Target, a type IV pilus assembly protein from Geobacteraceae: MIEQRRFHRVRFTAKSELNHNDITYQGQLENISLSGALVSCIDGIIVPQGEECTLTVYLDWENLPLRLVVEIIHASFTMVGMKFVSCDADTKGRLYKLMERVTTEPDRLRNELRLLDRESD

Starting nanobody binder, numbered sequentially along the chain: QVQLVESGGGLVQAGGSLRLSCGASGTTSSIVEMGWYRQASGKQRELVASIYSNGGKDYADSVKGRFTISRDNAKNTVYLQMNSLKPEDTAVYYCKALGFDTDRLKKYWGQGTQVTVSS

The two are predicted to dock like this:
Amino acid sequence: MIEQRRFHRVRFTAKSELNHNDITYQGQLENISLSGALVSCIDGIIVPQGEECTLTVYLDWENLPLRLVVEIIHASFTMVGMKFVSCDADTKGRLYKLMERVTTEPDRLRNELRLLDRESD
Amino acid sequence: QVQLVESGGGLVQAGGSLRLSCGASGTTSSIVEMGWYRQASGKQRELVASIYSNGGKDYADSVKGRFTISRDNAKNTVYLQMNSLKPEDTAVYYCKALGFDTDRLKKYWGQGTQVTVSS
Repeated sequence: MIEQRRFHRVRFTAKSELNHNDITYQGQLENISLSGALVSCIDGIIVPQGEECTLTVYLDWENLPLRLVVEIIHASFTMVGMKFVSCDADTKGRLYKLMERVTTEPDRLRNELRLLDRESD
Repeated sequence: QVQLVESGGGLVQAGGSLRLSCGASGTTSSIVEMGWYRQASGKQRELVASIYSNGGKDYADSVKGRFTISRDNAKNTVYLQMNSLKPEDTAVYYCKALGFDTDRLKKYWGQGTQVTVSS
């Protein structure tokens, strides 16, 4: 099955951690969207497709990191692709505001918000 | 939960001006967009103007150059300055806010304020 992306990806580099079953992998966010992310892990990662992890993204302009539950959808060597599954209060709004800060395609982001608005009915 | 309180509607002659206000209260830190919609009698509700959390703005073509949306972040209030009003601007004007509640987007609407532009 070929998956079509509904949400644009923005290149954005940030220190990150991926936690799976009490093992923390140090990594770097490579790109991010409203629904998923790509992370490079320095020492390699052994997490099967379909597993849930906790992604932590550290932002240079604030002390509170973004923390999301993710599902691994692809892993190859040191690169790990994931989709967002759930998050705690206010995190999705903070993700949206991150996208506003870093996107080079603000009209696409606003169209994505319009899509979510229609679906929330 | 977010509550929206609108004010500033009324009766005005064509060519006049009005300023609408919409104050937001509750969990306002979750709001990512606020805006104004209007509904004329017998018509569908339509976007008039929106303002996003980063300050970006959108306007309907029919109001560009005449209406200005703005925000006072300290008061969680958005304003719609309506200049050069025309009879076709007559409508009920609604404030709308979009905010995330955890991972779900929620919509919040005000009760509406009537704007009537007489010729």

All structures and binding changes described here are computational predictions, not measurements.

## Mutant 1: S53N+L105I

Binder S53, in CDR2, hydrogen-bonds to target E100, while binder L105, in CDR3, rests against target L113, L116 and D117. When S53N+L105I is introduced, the predicted complex is weaker, so the starting design remains the baseline.

The mutant cannot be placed reliably on the target. A longer side chain at 53 or earlier branching at 105 may spoil the fit, but their effects cannot be separated.

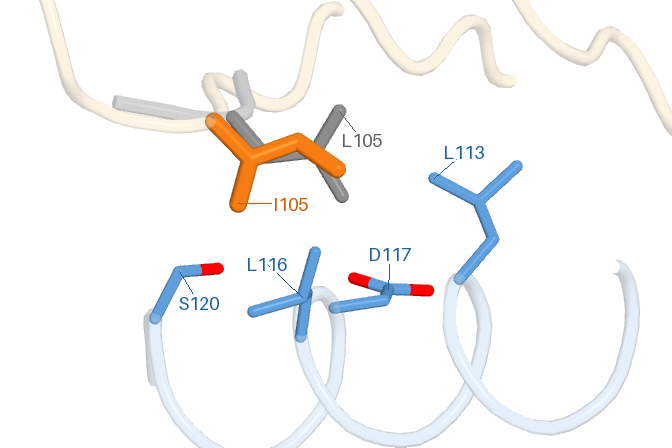
L105I near target L113, L116, D117 and S120, with the old side chain in gray, the new one in orange and target residues in blue. Throughout, dashed lines are the polar contacts of just the one model drawn; only those that persist from model to model count as bonds in the text.

## Mutant 2: L98R+F100L

In the binder's CDR3, L98 touches target L113 and D117, and F100 lies against target K92, G93, Y96 and L116. Due to L98R+F100L, the modelled interaction is severely undermined, and the baseline stays.

No dependable binding geometry emerges. Arginine brings a charge to a partly nonpolar site and leucine lacks the broad ring, so either could contribute.

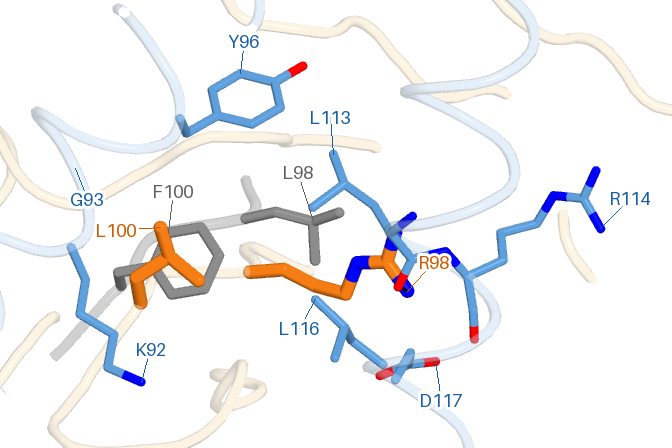
L98R+F100L with target K92, G93, Y96, L113, R114, L116 and D117.

## Mutant 3: L98V

Binder L98, which contacts target L113 and D117, is shortened by one carbon. The likely effect of L98V is that predicted binding gets much weaker, and the change is dropped.

The new contacts are uncertain. Valine is still hydrophobic, which suggests that leucine's reach or shape matters here.

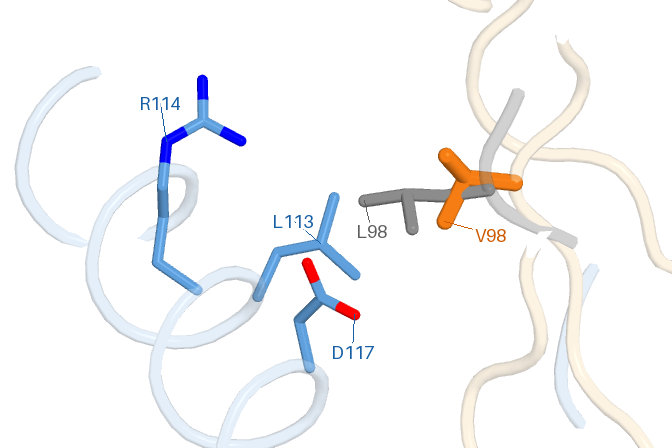
L98V beside target L113, R114 and D117.

## Mutant 4: S53K+F100L

Binder S53 hydrogen-bonds to target E100, and binder F100 covers target K92, G93, Y96 and L116. Of the baseline and the S53K+F100L mutant, the better predicted binder is the baseline, by a wide margin.

The mutant's placement is unresolved. Both mutants carrying F100L fare very poorly, which casts suspicion on losing the ring, although lysine may also be too long for position 53.

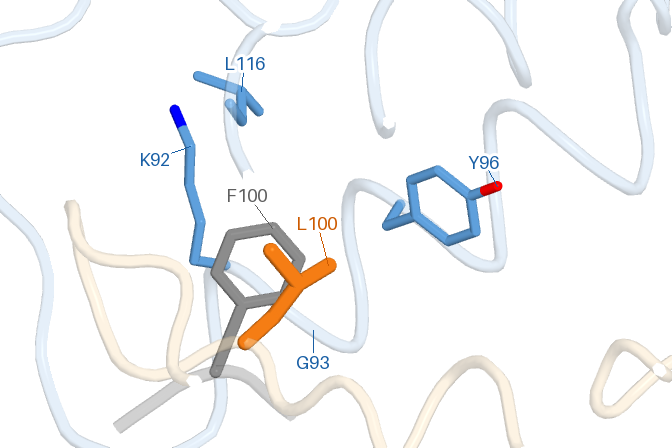
F100L laid onto the baseline pose, with target K92, G93, Y96 and L116.

## Mutant 5: E33L+N54G

Binder E33, in CDR1, touches target L113 and forms a salt bridge with target R114. Binder N54 leans on target E100 and hydrogen-bonds to it through the backbone. The binder with E33L+N54G is predicted to outbind the baseline and takes its place.

Binder L33 still touches target L113, and binder G54 keeps the backbone bond. Target R114 now pairs with binder D58. Leucine may suit its nonpolar neighbor while the aspartate takes over the charge pairing, but neither change is tested alone.

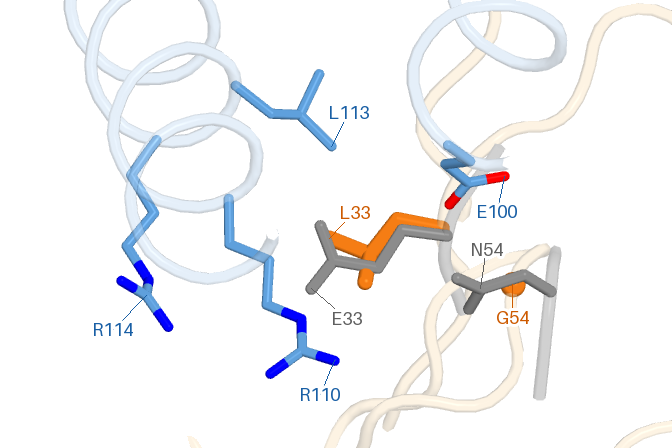
E33L+N54G with target E100, R110, L113 and R114.

## Mutant 6: D58N

Binder D58, the CDR2 partner of target R114, becomes a neutral amide of similar size. When D58N is introduced, the computed complex is weaker, so the aspartate stays.

Binder N58 makes no lasting target contact. Also lost are the hydrogen bond from binder Y52 to target R114 and, at target D117, the salt bridge from binder K96 and hydrogen bond from binder K107. New contacts from binder S29, S30 and L105 to target D90, A89 and S120, respectively, apparently do not compensate. The negative charge probably helps seat this side of the binder.

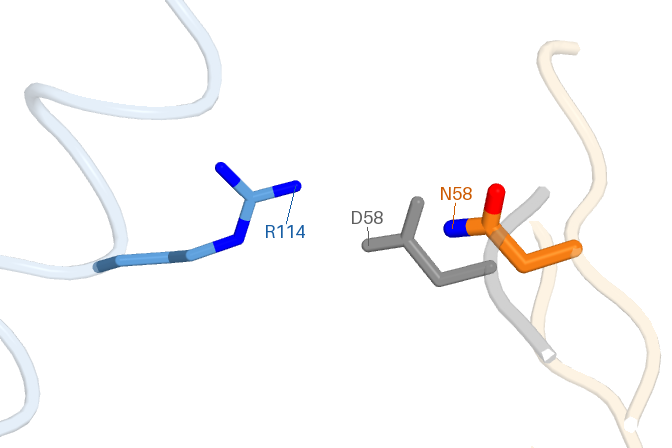
D58N next to target R114.

## Mutant 7: F100V

In the current baseline, binder F100 sits against target K92 and G93. Due to F100V, the predicted interaction is greatly undermined, and the baseline is kept.

The mutant has no trustworthy docked position. This single change implicates the phenylalanine directly: its ring plausibly fills space over the target's helical glycine that valine cannot reach.

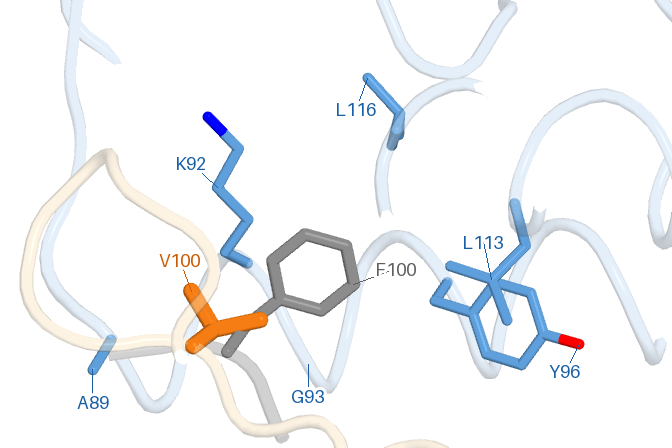
F100V among target A89, K92, G93, Y96, L113 and L116.

## Mutant 8: G54A+G56N

Binder G54 makes a backbone hydrogen bond to target E100, and binder G56 only grazes target R110. The likely effect of G54A+G56N is that modelled binding gets weaker, so both glycines remain.

Binder A54 keeps the bond and adds packing against target E100, while binder N56 meets target R110. Binder S29 and S30 also gain contacts with target D90 and A89. These gains do not explain the result; perhaps the loop prefers glycine's backbone freedom.

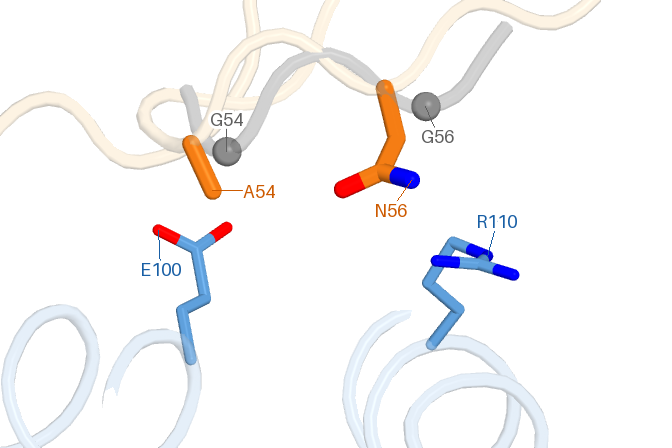
G54A+G56N with target E100 and R110.

## Mutant 9: S29Y+K107N

Binder S29 makes a backbone hydrogen bond to target K97. Binder K107 holds target D117 through packing, a salt bridge and a hydrogen bond to its backbone. Between the baseline and the S29Y+K107N mutant, the baseline is expected to bind far better and is retained.

The new arrangement is uncertain. Asparagine cannot supply the salt bridge, and tyrosine may crowd CDR1, so either could be responsible.

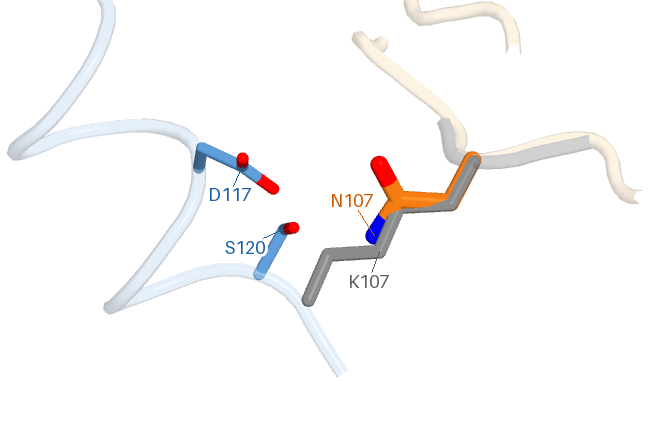
K107N laid onto the baseline pose, with target D117 and S120.

## Mutant 10: T102G

Binder T102, in CDR3, rests on target A89. The binder with T102G outbinds the baseline in the prediction, and the change is carried forward.

Binder G102 forms a backbone-to-backbone hydrogen bond with target A89, and binder F100 gains contact with target L113. Removing the side chain probably lets CDR3 approach the target loop more closely.

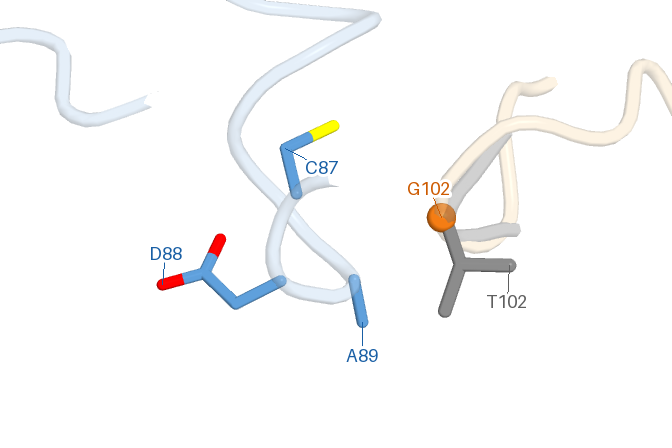
T102G beside target C87, D88 and A89.

## Mutant 11: S53Y+F100K

Binder S53 hydrogen-bonds to target E100, and binder F100 now touches target K92, G93, Y96 and L113. When S53Y+F100K is introduced, the modelled complex is far weaker, and neither change is kept.

Contacts cannot be assigned with confidence. Lysine would put a positive charge near target K92 in place of a nonpolar ring, and tyrosine may be too bulky at 53.

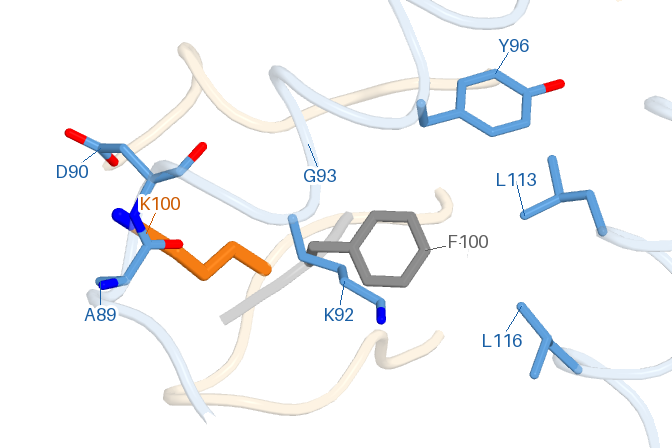
F100K laid onto the baseline pose, with target residues including K92, G93, Y96 and L113.

## Mutant 12: D101N

Binder D101 only brushes target A89. With D101N, the predicted interaction is essentially undisturbed, and the baseline stays as it is.

Binder N101 has the same marginal contact, so the charge here appears to matter little.

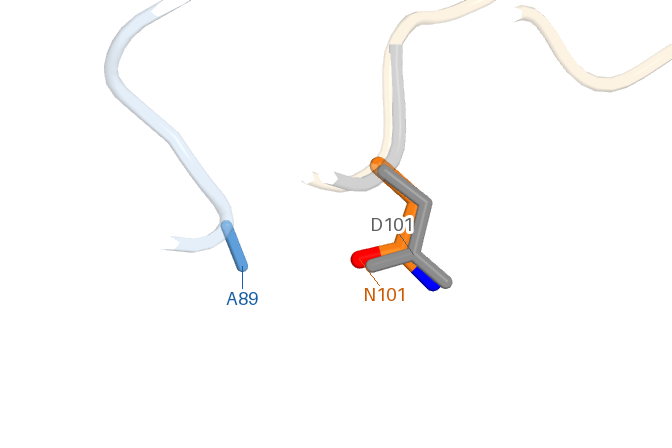
D101N near target A89.

## Mutant 13: Y52Q+D101N

Binder Y52 lies against target R110 and L113 and hydrogen-bonds to target R114, while binder D101 scarcely reaches target A89. The likely effect of Y52Q+D101N is that computed binding gets weaker, so the pair is set aside.

Binder Q52 still touches target R110 and bonds to target Y96, but gives up target L113 and R114. Binder F100 also loses target L113, and binder N101 stays peripheral. Since D101N alone makes little difference, losing the ring at 52 is the probable cause.

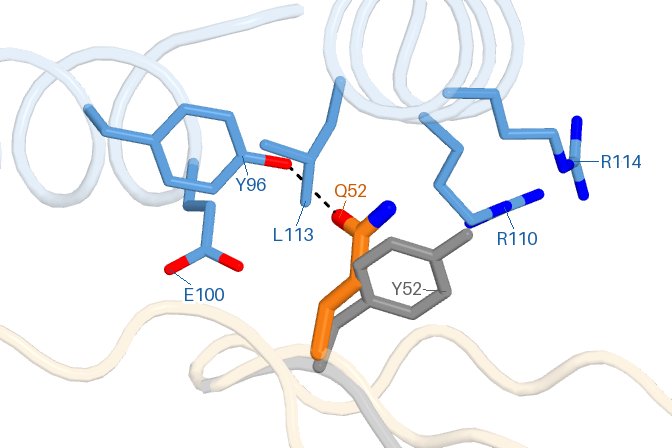
Y52Q with target Y96, E100, R110, L113 and R114.

## Mutant 14: Y52M+D58L

Binder Y52 contacts target R110, L113 and R114, and binder D58 forms a salt bridge with that same R114. Of the baseline and the Y52M+D58L mutant, the much better predicted binder is the baseline, which stands.

The mutant finds no convincing orientation. Removing both polar partners of target R114, along with the ring, may account for the large loss.

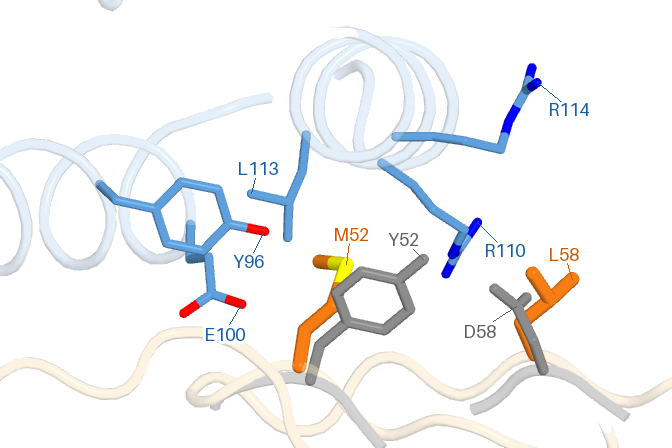
Y52M+D58L with target Y96, E100, R110, L113 and R114.

## Mutant 15: Y52W+S53K

Binder Y52 engages target R110, L113 and R114, and its neighbor S53 bonds to target E100. The binder with Y52W+S53K is predicted to underperform the baseline badly and is not adopted.

Its position on the target is unclear. Both side chains grow and may crowd CDR2. S53K also appears in mutant 4, so tryptophan cannot be singled out.

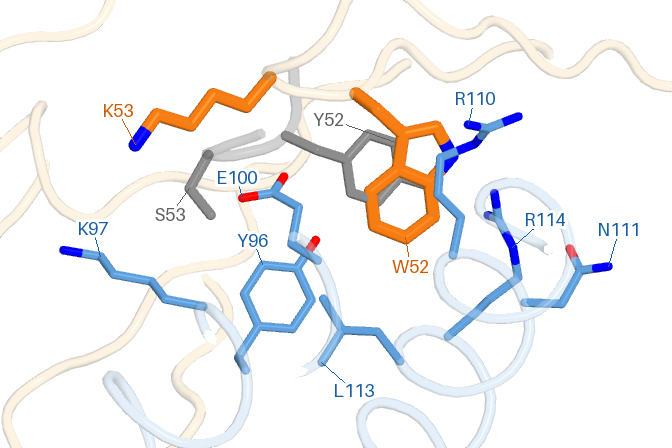
Y52W+S53K with target residues including Y96, E100, R110, L113 and R114.

## Mutant 16: L105Q

Binder L105 nestles against target L113, L116 and D117. When L105Q is introduced, the predicted complex is much weaker, so leucine stays.

Binder Q105 keeps contact with target L116 and hydrogen-bonds to target E119, while binder L33 picks up target D117. However, binder F100 loses target G93, Y96 and L113. Leucine seems both to cover a hydrophobic patch and to support the nearby ring.

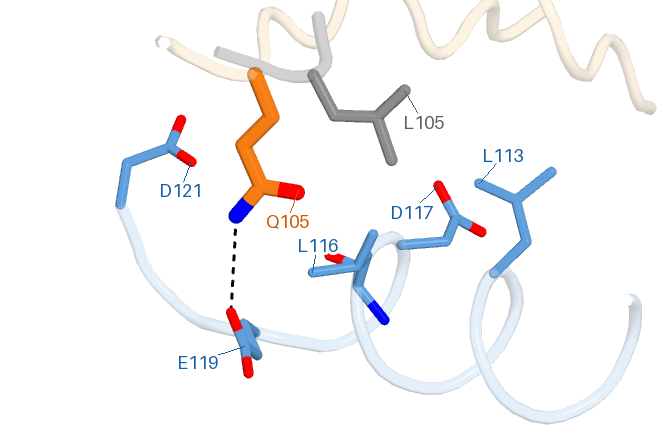
L105Q with target L113, L116, D117, E119 and D121.

## Mutant 17: Y52F+D103L

Binder Y52 touches target R110 and L113 and hydrogen-bonds to target R114, while binder D103 contacts target S86. Due to Y52F+D103L, the modelled interaction is reinforced, and this mutant becomes the baseline.

Binder F52 packs against target R110, L113 and R114, and binder L103 spreads across target F84, V85, S86 and C87. Binder L98 loses contact with target L113. Broader nonpolar coverage of the target strand, with a ring preserved at 52, plausibly explains the gain, though neither change is isolated.

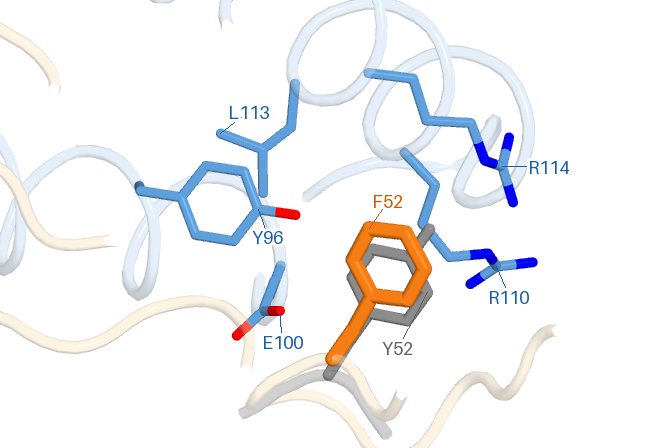
Y52F with target Y96, E100, R110, L113 and R114.

## What the predictions favor

The best design overall carries E33L+Y52F+N54G+T102G+D103L and is predicted to bind far better than the starting nanobody, with a confidently modelled interface.

Its sequence: QVQLVESGGGLVQAGGSLRLSCGASGTTSSIVLMGWYRQASGKQRELVASIFSGGGKDYADSVKGRFTISRDNAKNTVYLQMNSLKPEDTAVYYCKALGFDGLRLKKYWGQGTQVTVSS

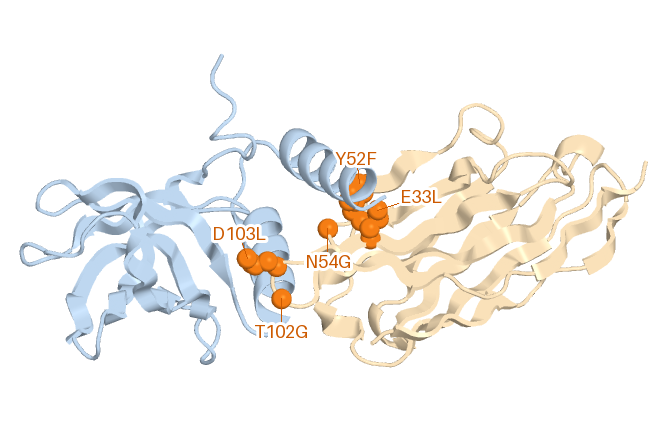
The whole final complex, with the target in pale blue, the binder in pale orange and side chains that differ from the start as orange spheres.

The predictions favor a hydrophobic binder core against the target's helices. Binder L98, F100 and L105 have the clearest support, since a single change at each sharply weakens predicted binding. A phenylalanine or tyrosine ring at binder position 52 suits target R110, L113 and R114.

Around this core, the predictions favor complementary polar groups: an acid at binder position 58 for target R114, lysines at binder positions 96 and 107 for target D117, and a small hydrogen-bonding serine at binder position 53 for target E100. Of these, only D58 is tested alone.

Near the target's strand and adjoining loop, the favored binder has glycine at 102 for a backbone bond to target A89, and leucine at 103. Support for binder L103, as for L33 and G54, comes from paired changes.

The changes to avoid in the binder are shrinking the core side chains, making them polar and neutralizing D58. Enlarging positions 53, 54 and 56 also looks risky, though the evidence is less direct. Extra contacts at the edge are not expected to make up for a disturbed core.